Antibody edits at the surface of a Fur family transcriptional regulator

The antibody Fv studied here covers a patch of helices and adjoining loops on a Fur family transcriptional regulator, where charged side chains lie beside exposed backbone. All structures and effects on binding are computed, and none has been tested in the laboratory.

Target sequence: MAVVEELTGREAVIQRLRDVGLRVTGPRLEVLTVLAAGGHLDVEAITTTARERLGTLTSQAVYEMLRHFQETGLVSKFDRPGLPAVFEISGPAHQHALCTSCGRVENVSATAPEPPRGALPQWRVDDAEVVFKGLCPDCRAGESAA

Starting antibody: VH: EVQLQQSGPELVKPGASVKMSCKASGYTFTLFNMHWVKQKPGQGLEWIGYIRIDDDDIKYNEKFKGKATLTSDKSSSTAYMELSSLTSEDSAVYYCARHGSDSYWGQGTLVTVSA VL: DIVMTQSPATLSVTPGDRVSLSCRASQSIGDRLHWYRQKSHESPRLLIKYASQRASGIPSRFSGSGSGSDFTLSINSVEPEDVGVYYCQNFRDGRLTFGSGTKLEIK

Co-folded model of the target and the binder:
Amino acid sequence: MAVVEELTGREAVIQRLRDVGLRVTGPRLEVLTVLAAGGHLDVEAITTTARERLGTLTSQAVYEMLRHFQETGLVSKFDRPGLPAVFEISGPAHQHALCTSCGRVENVSATAPEPPRGALPQWRVDDAEVVFKGLCPDCRAGESAA
Amino acid sequence: EVQLQQSGPELVKPGASVKMSCKASGYTFTLFNMHWVKQKPGQGLEWIGYIRIDDDDIKYNEKFKGKATLTSDKSSSTAYMELSSLTSEDSAVYYCARHGSDSYWGQGTLVTVSA
Amino acid sequence: DIVMTQSPATLSVTPGDRVSLSCRASQSIGDRLHWYRQKSHESPRLLIKYASQRASGIPSRFSGSGSGSDFTLSINSVEPEDVGVYYCQNFRDGRLTFGSGTKLEIK
Repeated sequence: MAVVEELTGREAVIQRLRDVGLRVTGPRLEVLTVLAAGGHLDVEAITTTARERLGTLTSQAVYEMLRHFQETGLVSKFDRPGLPAVFEISGPAHQHALCTSCGRVENVSATAPEPPRGALPQWRVDDAEVVFKGLCPDCRAGESAA
Repeated sequence: EVQLQQSGPELVKPGASVKMSCKASGYTFTLFNMHWVKQKPGQGLEWIGYIRIDDDDIKYNEKFKGKATLTSDKSSSTAYMELSSLTSEDSAVYYCARHGSDSYWGQGTLVTVSA
Repeated sequence: DIVMTQSPATLSVTPGDRVSLSCRASQSIGDRLHWYRQKSHESPRLLIKYASQRASGIPSRFSGSGSGSDFTLSINSVEPEDVGVYYCQNFRDGRLTFGSGTKLEIK
């Protein structure tokens, strides 16, 4: 029976909350639904979008919810130099590309390399992350138009 | 550091009840559910249920309804499980576990039901 | 209830071997599957979360794959410390169900 797996975006979010045992609340549902639509969003963008449906919502409340979602594994945070962090729904392991001009973030299907043998003696290496930095297509197009 | 410290082993008679504890530290107790899992000697893992610490809402495996009672004490960051009407089938190690993006397990409480 | 079926029941290997452990769900569970290893006289330890994501501190020789109803845990070069019983765990709807386990032994 595969019918249950074709849930709406809203019902899929409800299911994710239930899977981790979190109470389903209006604010949690709306914030996660905004993120489930895809992309990488900072707190301001999430707050603005979710507020359109909730009427009232502070960025402080959004930040606290996102912290809780990180701890339970529902969302991931990506820090950007000199810019607000962005958040995304947690998914299969991936890497990121960062546009150094406009801050655009994109997912890259790649695995991080292992450290060379002997490079980190006595370390327990728990994770590795790759960020590809450069100019996104839109910013590259701006170069040519100049 | 997240830790789940369970109470010590219990030797009990058939028909009795036993209440065991799981003390949590290193995280905000009310943000996570506490799960309980049974493992008979040499056998696999069997889910008993969870308690949502936030509001004390409980979800049981139907097999354990009436057998297990889950409670919590937020002031001591401790979850409890009571097993009633014990039989030899209840002899097992019982684990508490915090399930989430990382999973933490207590060390287990051995319950031995002996005539 | 969702039934989790693991195979093989026992796997005897030599250090350095590449191994794969199978787990099948009786209904589709999407990515709602964790893998654990339990060493003798210890509590289970999380290895892989959400079918394919390594848990914190887990060596890169462990990997998970699959979605829906068929899942695989792979160890690309078995170490002696990997001896134990491996369990897959469904967590759909917050309800946990475990497979019967695969015992990994060193010859």

Numbering is sequential along each chain. The patch includes target Gln15, Arg16 and Asp19 on a helix, Gly21 and Arg23 in the following loop, and His68, Glu71 and Thr72 on another helix. Each trial edits the baseline, meaning the best design so far.

1. What follows from heavy-chain R52G + light-chain G94S? Arg52 in CDR-H2 lies against target Arg23, while Gly94 in CDR-L3 grazes target Arg18 and Asp19. Result: Predicted affinity decreases, and the starting design remains the baseline. No reliable pose emerges. Losing the arginine's packing may matter, but the two edits cannot be judged separately.

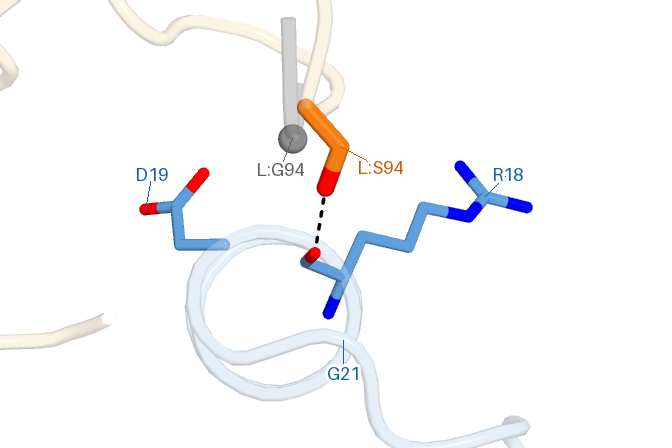
Light-chain G94S near target Arg18, Asp19 and Gly21, with the old residue gray, the new one orange and the target's residues blue. Dashes in these pictures mark polar contacts in a single prediction; the description keeps to bonds found in a majority of the models.

2. How does heavy-chain L31V + S101L fare? Leu31 in CDR-H1 rests on target His68 and hydrogen-bonds to it through its own backbone. Ser101 in CDR-H3 hydrogen-bonds to the backbone of target Glu71 and touches Thr72. Result: The modelled interaction gets weaker, so both edits are dropped. The variant's placement is uncertain; valine may reach too short, or leucine may crowd the helix end.

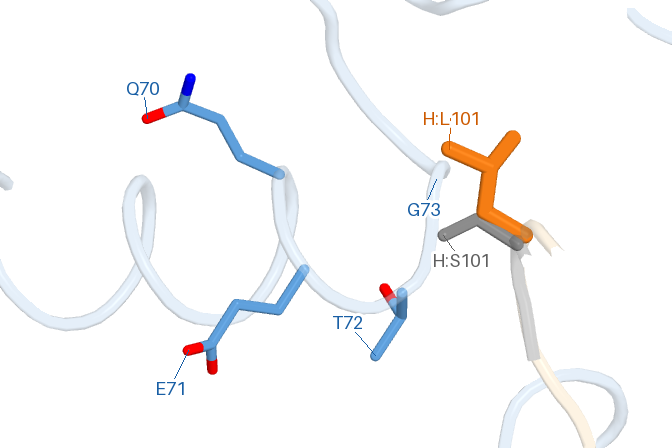
Heavy-chain S101L beside target Gln70, Glu71, Thr72 and Gly73.

3. What does heavy-chain D55Y do? Asp55 in CDR-H2 forms a salt bridge with target Arg23. Result: Predicted affinity decreases, and the baseline stands. There is no dependable pose, but a neutral ring cannot replace the charge pairing, which probably explains the loss.

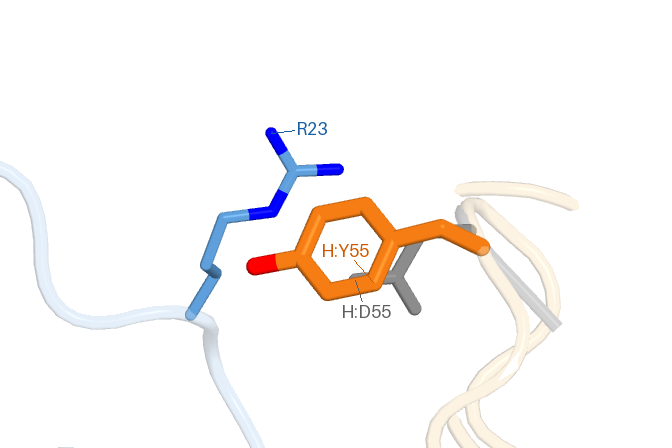
Heavy-chain D55Y, laid onto the earlier pose, beside target Arg23.

4. What happens with light-chain G30A? Gly30 in CDR-L1 only brushes target Glu5. Result: The modelled interaction gets stronger, and G30A joins the baseline. Ala30 has no steady target contact, and the salt bridge from light-chain Asp31 to target Arg16 disappears. The contacts do not explain the gain, though alanine might make the loop less flexible.

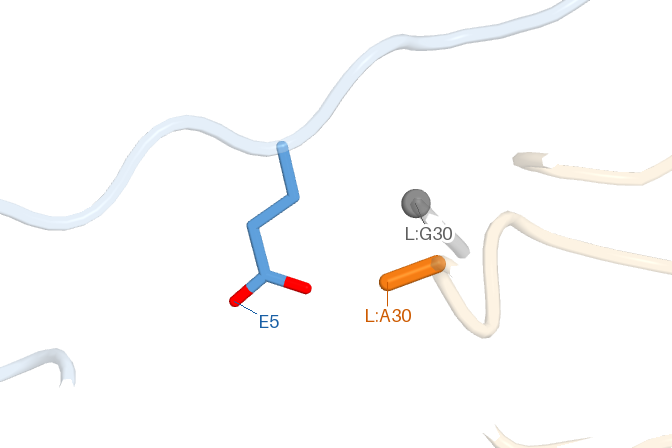
Light-chain G30A with target Glu5.

5. How does heavy-chain L31T + R52H compare? Leu31 leans on target His68. Arg52 now hydrogen-bonds to the backbone of target Gly21 and lies against Arg23 despite their like charges. Result: Predicted affinity decreases sharply, and neither edit is kept. With the pose unresolved, one can only infer that the shorter replacements lose contact at either or both sites.

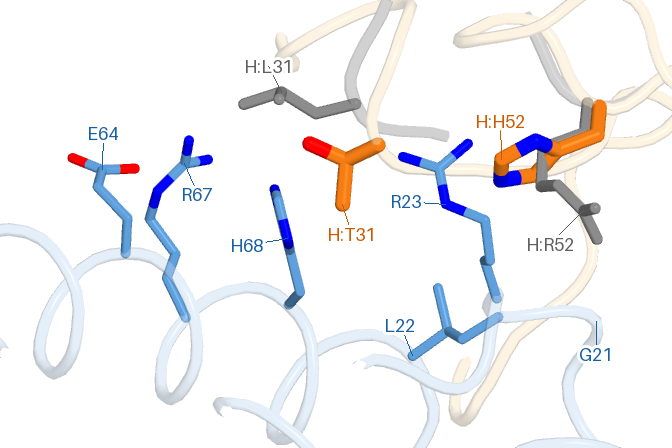
Heavy-chain L31T + R52H, laid onto the earlier pose, near target Gly21, Arg23 and His68.

6. What is the effect of heavy-chain L31K alone? The leucine it replaces sits against target His68. Result: The modelled interaction gets much weaker, so Leu31 stays. The variant cannot be placed reliably. A charged, flexible lysine is probably a poor substitute for leucine's nonpolar surface, a reading that also fits the pairs containing valine and threonine here.

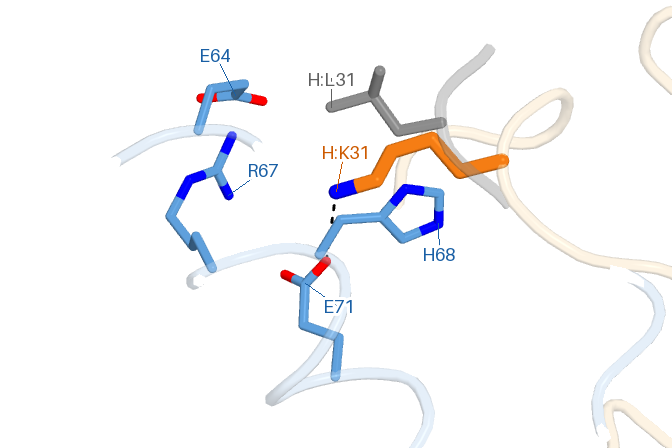
Heavy-chain L31K among target Glu64, Arg67, His68 and Glu71.

7. What comes of heavy-chain N33D? Asn33 in CDR-H1 hydrogen-bonds to the backbone of target Gly21. Result: A large decrease in predicted affinity leaves the baseline unchanged. No trustworthy pose is found. Aspartate is close to asparagine in size, so the likely trouble is a negative charge facing backbone carbonyl oxygens.

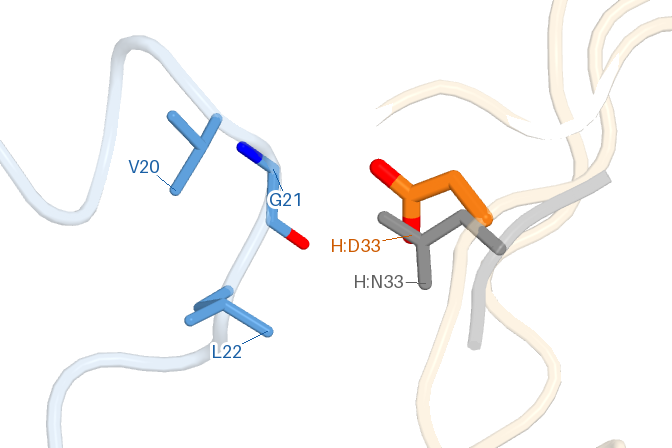
Heavy-chain N33D, laid onto the earlier pose, beside target Val20, Gly21 and Leu22.

8. How does light-chain Y50I affect the design? Tyr50 in CDR-L2 hydrogen-bonds to the backbone of target Thr72 and covers Gly73. Result: The modelled interaction gets far weaker, and tyrosine is retained. The new contacts are uncertain, but isoleucine lacks both the hydroxyl and the flat ring that seem to suit this stretch of backbone.

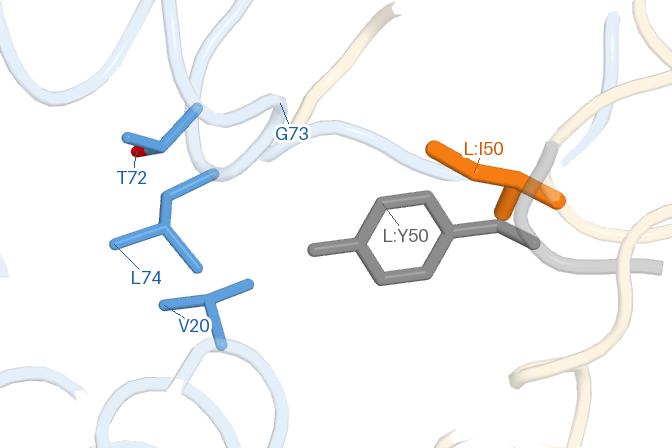
Light-chain Y50I near target Val20, Thr72, Gly73 and Leu74.

9. What does heavy-chain N33S bring? It replaces the asparagine that hydrogen-bonds to the backbone of target Gly21. Result: Predicted affinity increases, and N33S is carried forward. Ser33 only skims Gly21, while heavy-chain Asp55 gains packing against target Arg23 and heavy-chain Ser101 against target Gly73. A small neutral residue may let neighbouring loops settle closer. The hydrogen bond appears dispensable, which supports charge as the problem with aspartate.

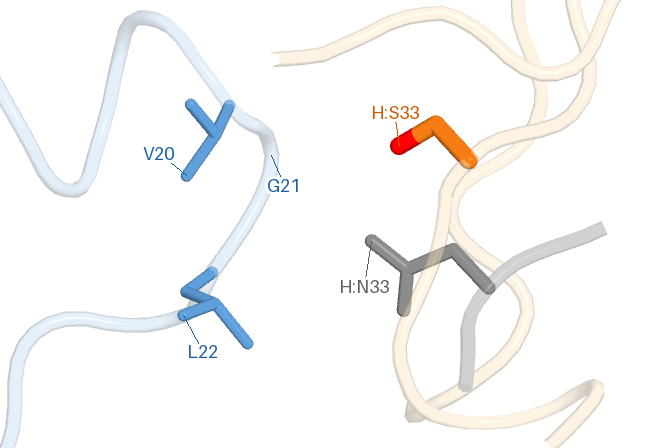
Heavy-chain N33S beside target Val20, Gly21 and Leu22.

10. Where does heavy-chain S101A + light-chain G94A lead? Ser101 now hydrogen-bonds to the backbone of target Thr72 and rests on Gly73; Gly94 lightly touches target Arg18 and Asp19. Result: Both edits enter the baseline, as the modelled interaction gets stronger. Ala101 keeps the packing without the hydrogen bond, and Ala94 adds a faint contact with target Gly21. Small methyl groups may fit these spots well, although neither edit can be credited alone.

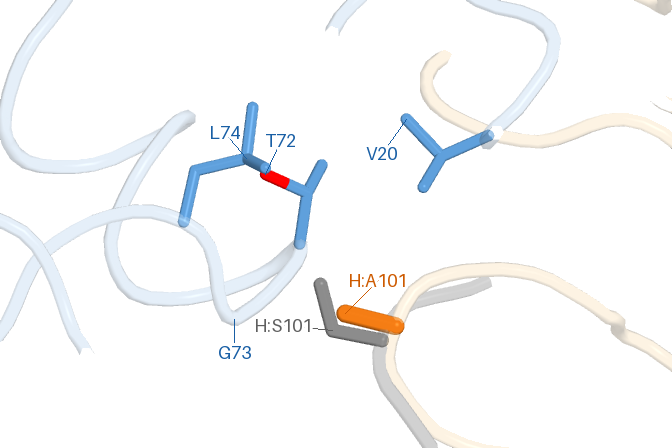
Heavy-chain S101A near target Val20, Thr72, Gly73 and Leu74.

11. What about heavy-chain D54N + light-chain A94S? Asp54 in CDR-H2 forms a salt bridge with target Arg23, and Ala94 grazes target Arg18, Asp19 and Gly21. Result: Predicted affinity decreases, and the pair is discarded. Asn54 hardly reaches Arg23, while Ser94 hydrogen-bonds to the backbone of Arg18. Light-chain Asp31 regains its salt bridge with target Arg16, and light-chain Tyr50 gains contacts with target Arg16 and Asp19. However, light-chain Arg92 and Asp93 let go of target Gln15, and Asp93 loses its backbone hydrogen bond to target Asp19. These losses and the missing Asp54 charge plausibly outweigh the gains.

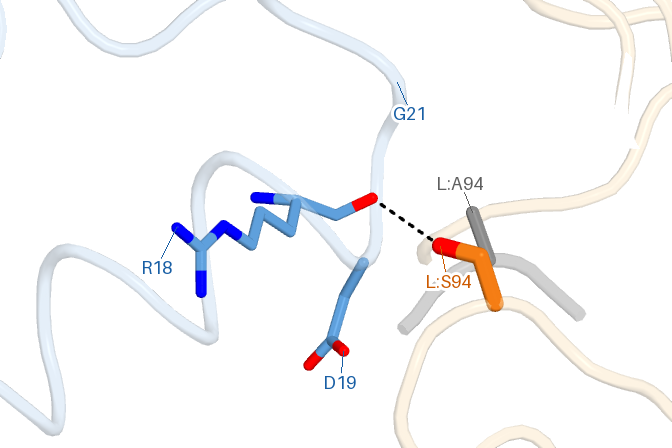
Light-chain A94S beside target Arg18, Asp19 and Gly21.

12. How does heavy-chain G100N + light-chain A94G turn out? Gly100 in CDR-H3 just reaches target Val20, and Ala94 brushes target Arg18, Asp19 and Gly21. Result: The modelled interaction gets much weaker, and the baseline holds. No clear pose forms. Asparagine may not fit where glycine does, and removing the alanine methyl could also contribute.

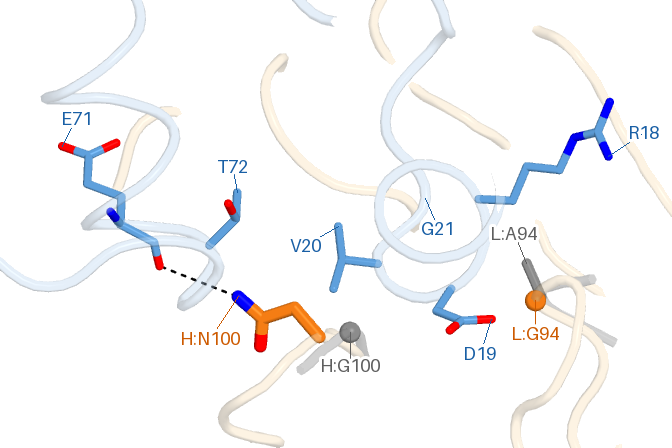
Heavy-chain G100N + light-chain A94G with target Arg18 to Gly21, Glu71 and Thr72.

13. What follows from heavy-chain Y27A? Tyr27 in CDR-H1 makes only marginal contact with target Glu71. Result: Predicted affinity decreases, so tyrosine stays. Ala27 has no lasting target contact, and the pose shifts. The ring may support the loop's shape from within the antibody.

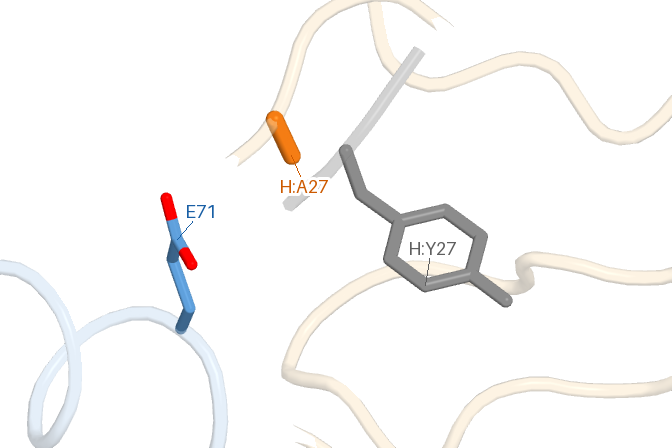
Heavy-chain Y27A with target Glu71.

14. What does heavy-chain T28Y + light-chain A94T do? Thr28 in CDR-H1 hydrogen-bonds to target Glu71 through both backbone and side chain, while Ala94 skims target Arg18, Asp19 and Gly21. Result: Predicted affinity decreases steeply, and neither edit is adopted. The pose is in doubt. Tyrosine may disrupt the bonds to Glu71, or branched threonine may crowd the target near Asp19.

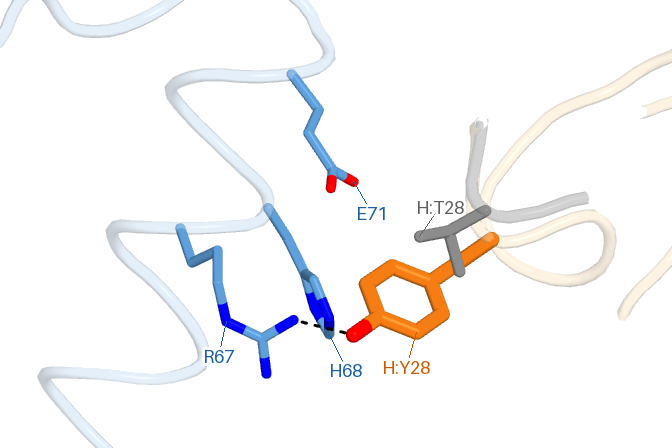
Heavy-chain T28Y near target Arg67, His68 and Glu71.

The best design carries heavy-chain N33S + S101A and light-chain G30A + G94A. Its modelled interaction is far stronger than the starting antibody's, with moderate confidence in the predicted interface.

Best design: VH: EVQLQQSGPELVKPGASVKMSCKASGYTFTLFSMHWVKQKPGQGLEWIGYIRIDDDDIKYNEKFKGKATLTSDKSSSTAYMELSSLTSEDSAVYYCARHGADSYWGQGTLVTVSA VL: DIVMTQSPATLSVTPGDRVSLSCRASQSIADRLHWYRQKSHESPRLLIKYASQRASGIPSRFSGSGSGSDFTLSINSVEPEDVGVYYCQNFRDARLTFGSGTKLEIK

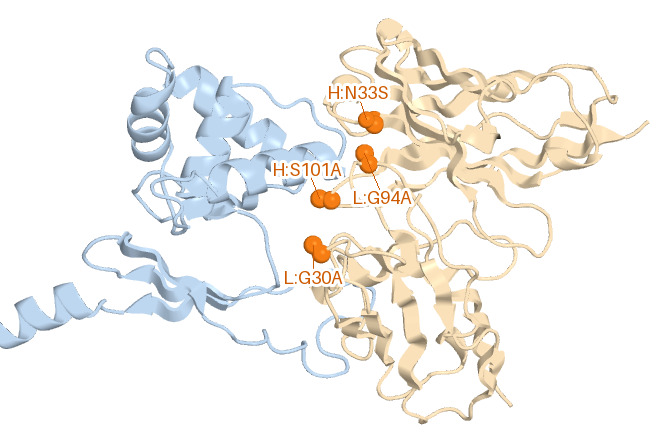
The whole final complex, with the target pale blue, the binder pale orange and the side chains that differ from the start as orange spheres.

Against this target, the predictions favor complementary charges: acidic heavy-chain Asp54 and Asp55 around target Arg23, and basic light-chain Arg32 and Arg92 at target Asp19. Heavy-chain Arg52 and light-chain Phe91 add packing at those respective sites. Along target His68 to Gly73, they favor nonpolar heavy-chain Leu31 and Phe32, a hydrogen-bonding heavy-chain Thr28 and an aromatic light-chain Tyr50.

Small neutral residues appear to suit heavy-chain positions 33, 100 and 101 and light-chain positions 30 and 94, though only 33 and 30 are tested singly. The predictions argue against aspartate at heavy-chain 33, lysine at heavy-chain 31, removing the acids beside target Arg23, and trimming heavy-chain Tyr27 merely because it makes little contact.